# Editing a minibinder against a thioesterase domain-containing protein

The target was a thioesterase domain-containing protein.

Target sequence: MSQPEHLRSDYRHFQPITTRWHDNDIYGHVNNVVYYGYFDSAVNAYLIERGGLDIHEGGVVGFVVSSSCDYFASIAFPDRIEVGLRVGKLGNSSVQYELAIFKQGEDEACAAGRFVHVFVDRESNRPVPIPEALRAALAELVVAG

Starting binder: DPIMRLTEKEFEKLRKKAEEKAKIDDNVTVYKFKSPKGVEMYLFEVGGGSYSITSEGVYENLFNLN

All structures and changes in binding were computed predictions, not laboratory measurements.

## Round 1

The edit Tyr59→Val replaced a binder helix residue that lay against target Phe63 and hydrogen-bonded to the target's Val64 backbone. It was predicted to be deleterious. Val59 made no stable contact and the binder docked differently, suggesting that valine was too short to anchor the helix.

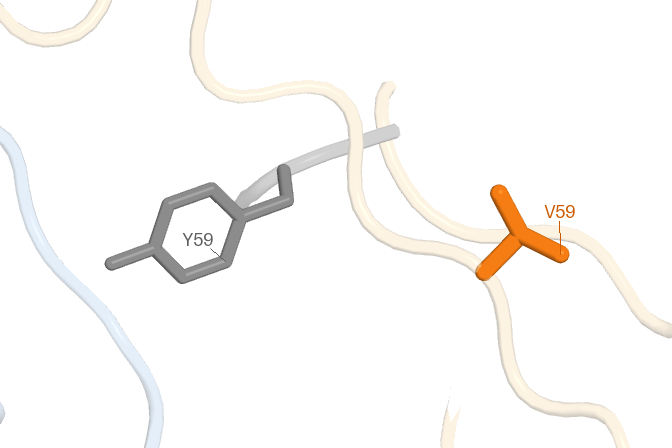
Tyr59→Val (old side chain gray, new orange), with the old binder overlaid on the new pose and no target residue, otherwise blue, close enough to draw. Only one of the repeated predictions is pictured each time, with dashes for its possible hydrogen bonds; the discussion ignores those that don't recur across predictions.

## Round 2

Ile3→Val shortened a loop residue touching target Val64 and Val65. The edit was predicted to boost binding and entered the baseline. Val3 kept both contacts and added Ser66, while binder Asp1 and Pro2 reached target Tyr36, and Pro2 also met Val64. The smaller side chain probably let the N-terminus settle closer.

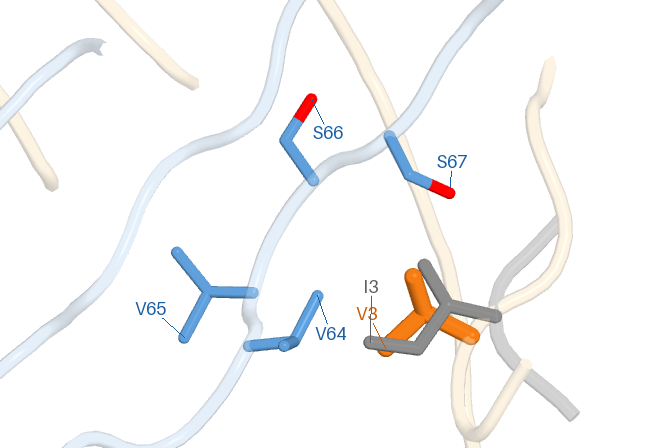
Ile3→Val beside target Val64, Val65, Ser66 and Ser67.

## Round 3

Asp1→Asn, Ile24→Val and Asp25→Leu came together. On the target, Asp1 had contacted Tyr36 and Ser67, and Ile24 had touched Val118 and Pro127. Asp25 had hydrogen-bonded to the backbone of Asn92, Ser93 and Ser94, and to the Ser94 side chain.

The set was predicted to be strongly deleterious. Asn1 kept only Ser67, Val24 lost its contacts, and Leu25 touched only Pro127. Leucine's side chain cannot accept hydrogen bonds, a likely contributor.

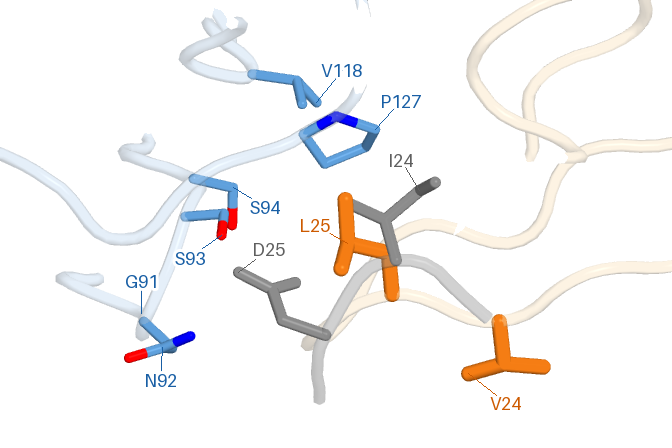
Asp25→Leu and Ile24→Val with target Gly91 to Ser94, Val118 and Pro127.

## Round 4

Ile24→Phe enlarged the strand residue resting on target Val118 and Pro127. It was predicted to diminish binding sharply. Phe24 retained only Pro127, so the flat ring may have fitted this patch less well than branched isoleucine.

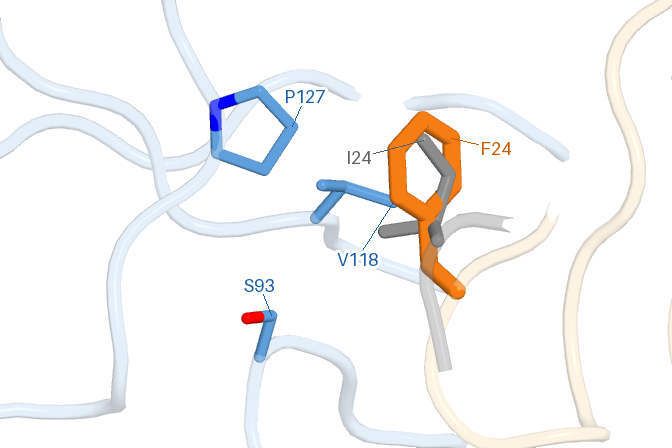
Ile24→Phe near target Ser93, Val118 and Pro127.

## Round 5

This round combined Val3→Phe, Ser52→Trp, Tyr59→Met and Asn64→Val. Val3 and Tyr59 had lined the target strand from Phe63 to Ser66, Ser52 had hydrogen-bonded to its Val65 backbone, and binder Asn64 had touched target Arg126.

The predicted effect was strongly deleterious, and the binder could not be placed reliably. Two new bulky rings may have crowded the strand, but no edit could be singled out.

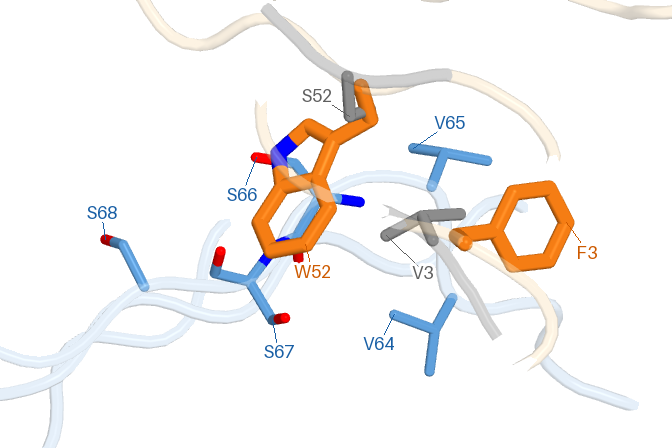
Val3→Phe and Ser52→Trp overlaid on the earlier pose, with target Val64 to Ser68.

## Round 6

The edits were Asp1→Gln, Asp26→Asn and Leu62→Phe. Asp1 had engaged target Tyr36 and Ser67, Asp26 had grazed target Lys89, and Leu62 had rested on target Pro127. Together they were predicted to diminish binding. The binder adopted another pose in which none of the new residues held a contact, leaving the cause unclear.

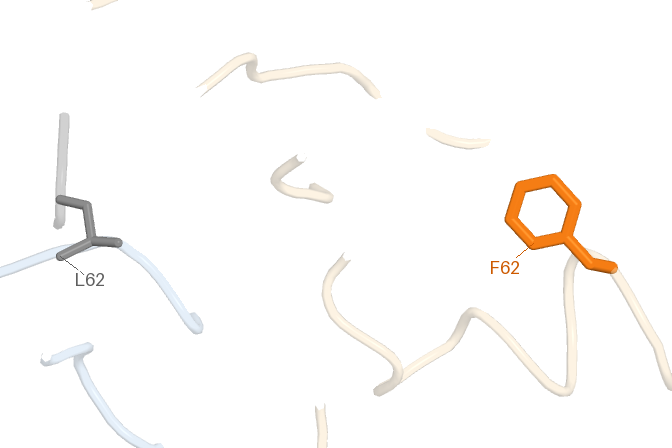
Leu62→Phe, with the old binder overlaid on the new pose and no target residue within drawing range.

## Round 7

Asp1→Ser, Arg5→Gln and Gly47→Ser altered three loop positions. Asp1 had contacted target Tyr36 and Ser67, Arg5 had touched target Ser68, and Gly47 had lacked a stable partner.

The combination was predicted to be beneficial and became the baseline. Ser1 preserved both contacts, while Gln5 only brushed Ser67 and Ser68. Ser47 hydrogen-bonded to target Lys89 and Gln96, also reaching Gln96 through its backbone. This new polar attachment plausibly helped, though it was not tested alone.

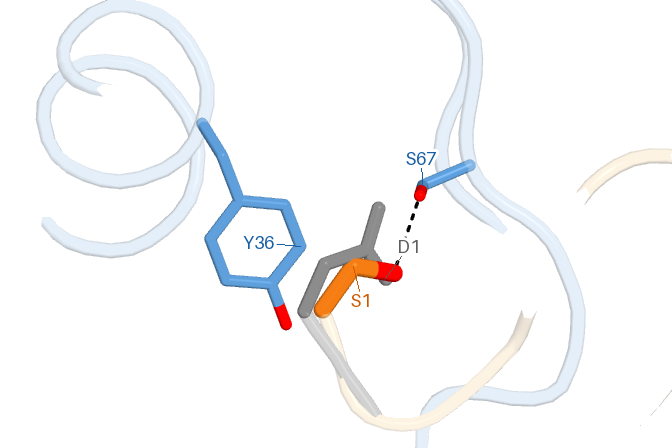
Asp1→Ser beside target Tyr36 and Ser67.

## Round 8

Gln5→Leu, Ile24→Trp and Leu62→Phe were tried together. On the target, Gln5 had skimmed Ser67 and Ser68, Ile24 had touched Val118 and Pro127, and Leu62 had shared Pro127.

Binding was predicted to diminish. Yet Leu5 met Ser68, Trp24 kept both partners, and Phe62 added target Phe63, Val65, Val118 and Val120. The contacts did not explain the decline.

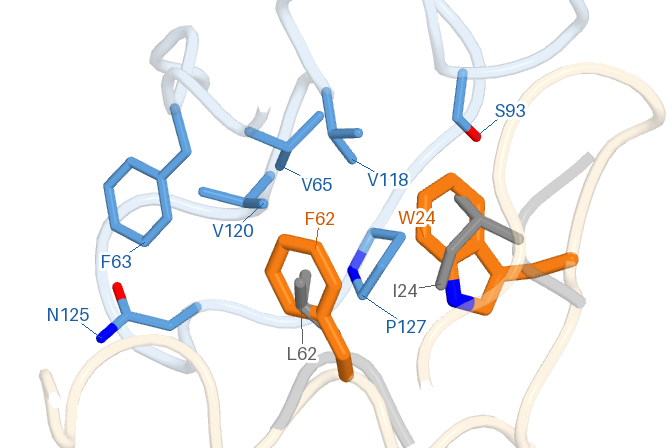
Leu62→Phe and Ile24→Trp with target residues including Phe63, Val118, Val120 and Pro127.

## Round 9

Ser1→Thr, Asp25→Asn and Ser47→Thr changed residues hydrogen-bonded, respectively, to the target's Ser67, its Asn92 to Ser94 segment, and its Lys89 and Gln96. They were predicted to be strongly deleterious.

Thr1 lost the Ser67 bond, Asn25 bonded to Ser93 and Ser94 but no longer to their backbone, and Thr47 scarcely reached its partners. These sites probably depended on precise geometry, with a carboxylate well suited to gathering backbone NH groups.

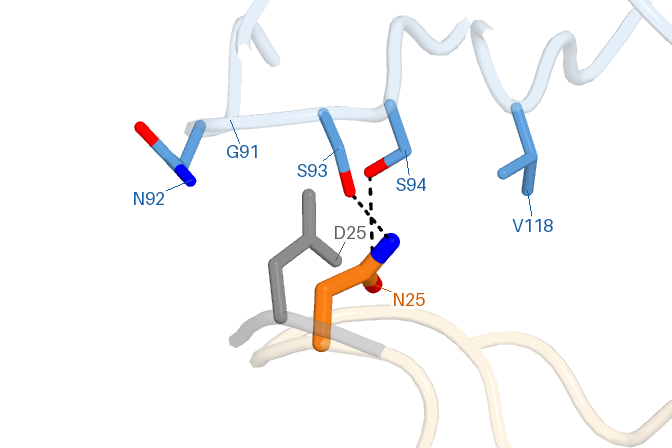
Asp25→Asn with target Gly91 to Ser94 and Val118.

## Round 10

This round made Gln5→Leu, Ser47→Thr, Leu62→Gly and Leu65→Phe. On the target, Gln5 had grazed Ser67 and Ser68, Ser47 had bonded to Lys89 and Gln96, and Leu62 had touched Pro127. Binder Leu65 had no consistent partner.

Predicted binding diminished greatly. The binder shifted, Leu5 only brushed target Val65, and the other new residues held no contact. Losing the Ser47 bonds and putting flexible glycine in a helix may both have contributed.

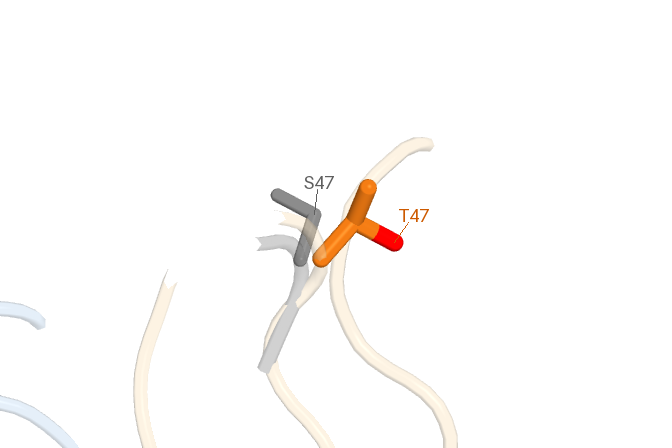
Ser47→Thr, with the old binder superimposed on the new pose and no target residue near enough to show.

## Round 11

Ser1→Ala removed a hydroxyl beside target Tyr36 and Ser67, while Val58→Ile and Leu62→Ile changed helix residues touching target Phe63 and Pro127, respectively. The trio was predicted to be deleterious. The pose moved and all three positions disengaged, perhaps because the Ser67 bond was lost or because isoleucine's branching fitted position 62 poorly.

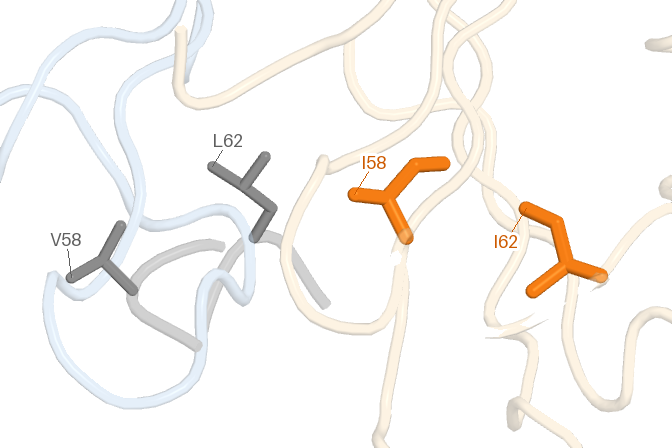
Leu62→Ile and Val58→Ile, with the old binder overlaid on the new pose and no target residue in drawing range.

## Round 12

Val3→Ser and Gln5→Thr edited residues along target Val65 to Ser68, and Asn27→Trp replaced one that touched target Lys89 and bonded to Ser94. The result was predicted to be strongly deleterious.

Trp27 added target Val95, Gln96 and Val116, but binder Ser3 and Ser1 lost their contacts, and Thr5 only grazed target Ser67. Release of the N-terminus may have outweighed anything tryptophan offered.

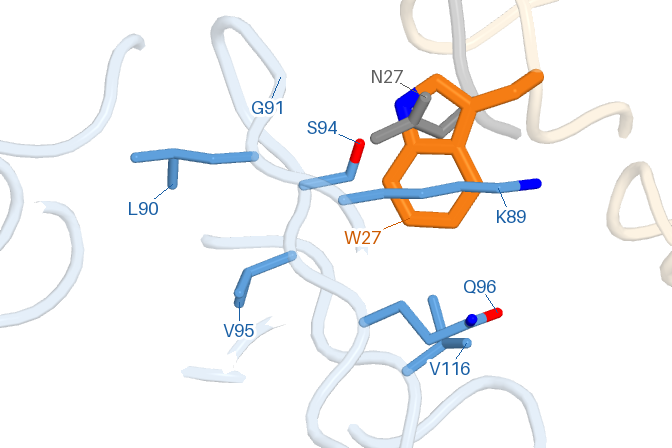
Asn27→Trp among target residues including Lys89, Ser94, Gln96 and Val116.

## Round 13

Leu62→Met changed the helix residue lying on target Pro127. It was predicted to be neutral, and the baseline stayed unchanged. Met62 also reached target Phe63, Val118 and Val120, but the cost of ordering a flexible side chain may have offset this wider coverage.

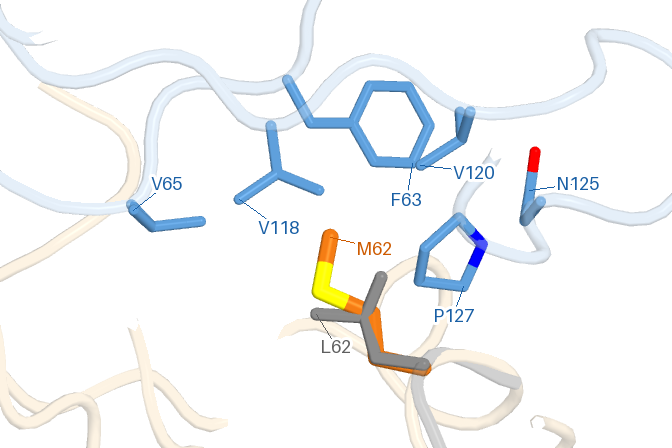
Leu62→Met with target residues including Phe63, Val118, Val120 and Pro127.

## Round 14

Asn61→Met replaced a helix residue that hydrogen-bonded to the target's Ser124 backbone and touched its Asn125. The edit was predicted to diminish binding. Met61 kept only the Asn125 contact, suggesting that the amide's hydrogen bond mattered.

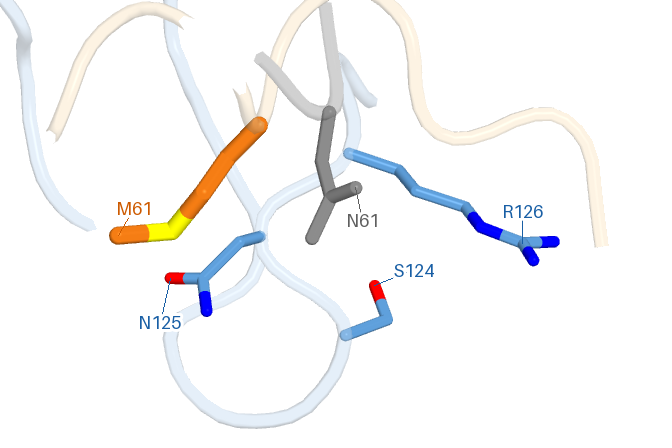
Asn61→Met beside target Ser124, Asn125 and Arg126.

## Round 15

Asn27→Leu and Ser47→Thr altered the partners of target Lys89, Ser94 and Gln96, while Phe44→Arg and Val58→Ala altered those of target Val65 and Phe63. The set was predicted to diminish binding severely, and no dependable pose emerged. Placing a charge against valine while disturbing polar contacts was one possible cause.

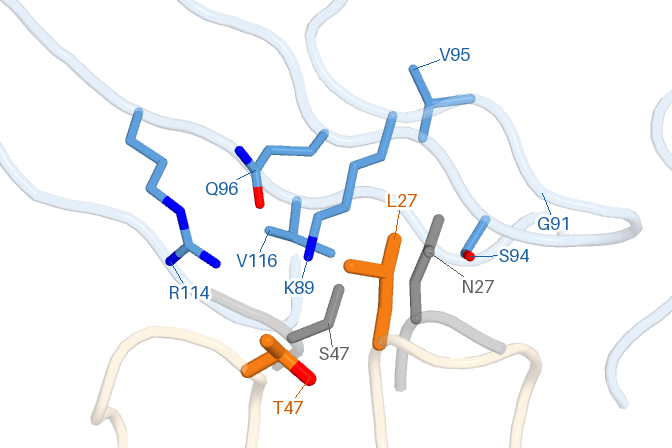
Asn27→Leu and Ser47→Thr with target residues including Lys89, Ser94 and Gln96.

## Round 16

Pro2→Ile replaced a ring nestled against target Tyr36 and Val64. It was predicted to be deleterious. Ile2 held no contact, and binder Ser1 let go of target Tyr36 and Ser67. Proline's rigidity had probably kept the N-terminus in place.

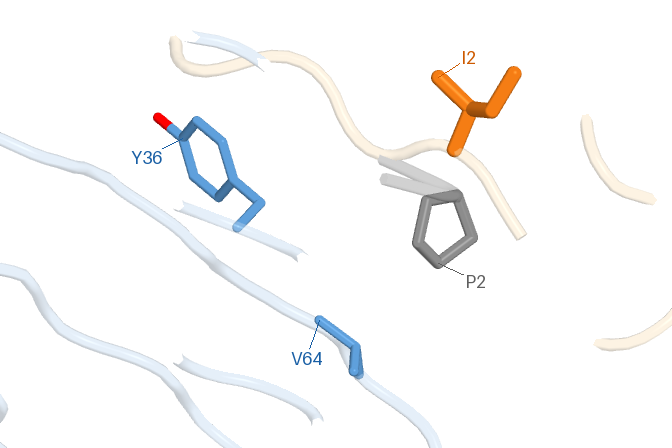
Pro2→Ile near target Tyr36 and Val64.

## Round 17

The edits were Pro36→Glu, Ser50→Glu, Val58→Ile and Leu62→Met. Binder Pro36 had no stable contact, Ser50 had skimmed target Ser66 and Arg114, and Val58 and Leu62 had touched target Phe63 and Pro127, respectively.

The combination was predicted to boost binding and became the baseline. Glu50 formed a salt bridge with Arg114 and a hydrogen bond to Ser66, which binder Gln5 now bonded to as well. Ile58 kept Phe63, Met62 spread as in round 13, and Glu36 found no partner. Since Met62 alone had been neutral, the charge pair was a plausible contributor, though never isolated.

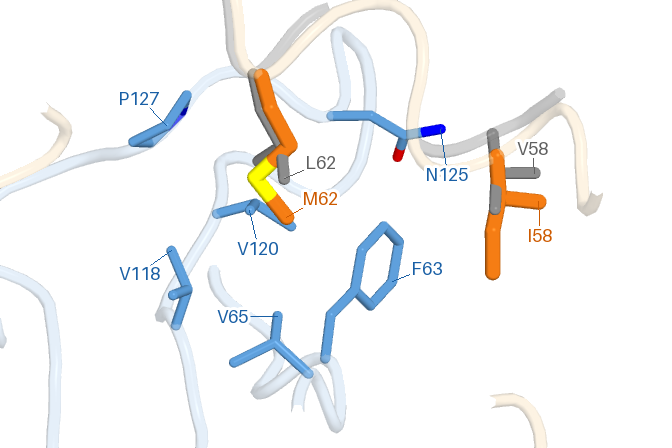
Leu62→Met and Val58→Ile with target residues including Phe63, Val118, Val120 and Pro127.

## What the predictions favored

The best design came from round 17 and also carried the edits of rounds 2 and 7. It was predicted to bind far better than the start, with a confidently modelled interface.

Final binder: SPVMQLTEKEFEKLRKKAEEKAKIDDNVTVYKFKSEKGVEMYLFEVSGGEYSITSEGIYENMFNLN

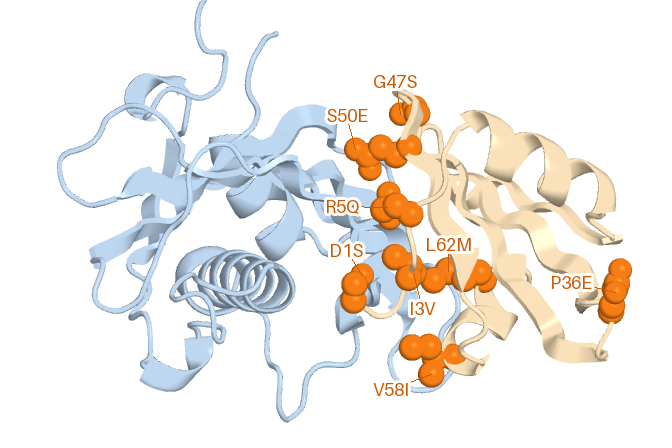
The final complex, with the target pale blue, the binder pale orange and side chains differing from the start as orange spheres.

The predictions favored hydrophobic cover for target Phe63, Val64, Val65, Val118, Val120 and Pro127, supplied by binder Ile24, Phe44, Ile58, Tyr59 and leucine or methionine at 62. They also favored a compact binder N-terminus, with small polar Ser1, rigid Pro2 and Val3 lying along target Tyr36 and Val64 to Ser67.

Around this core, they favored closely matched polar groups on the binder: Asp25 for the target's Asn92 to Ser94 backbone, Ser47 for its Lys89 and Gln96, Glu50 for its Arg114, and Asn61 for its Ser124 backbone.

Single edits argued against isoleucine at binder position 2, phenylalanine at 24, valine at 59 and methionine at 61. Combined edits argued, less directly, against replacing Asp25 or putting threonine at 47. Larger side chains that merely touched more of the target did not reliably improve predicted binding.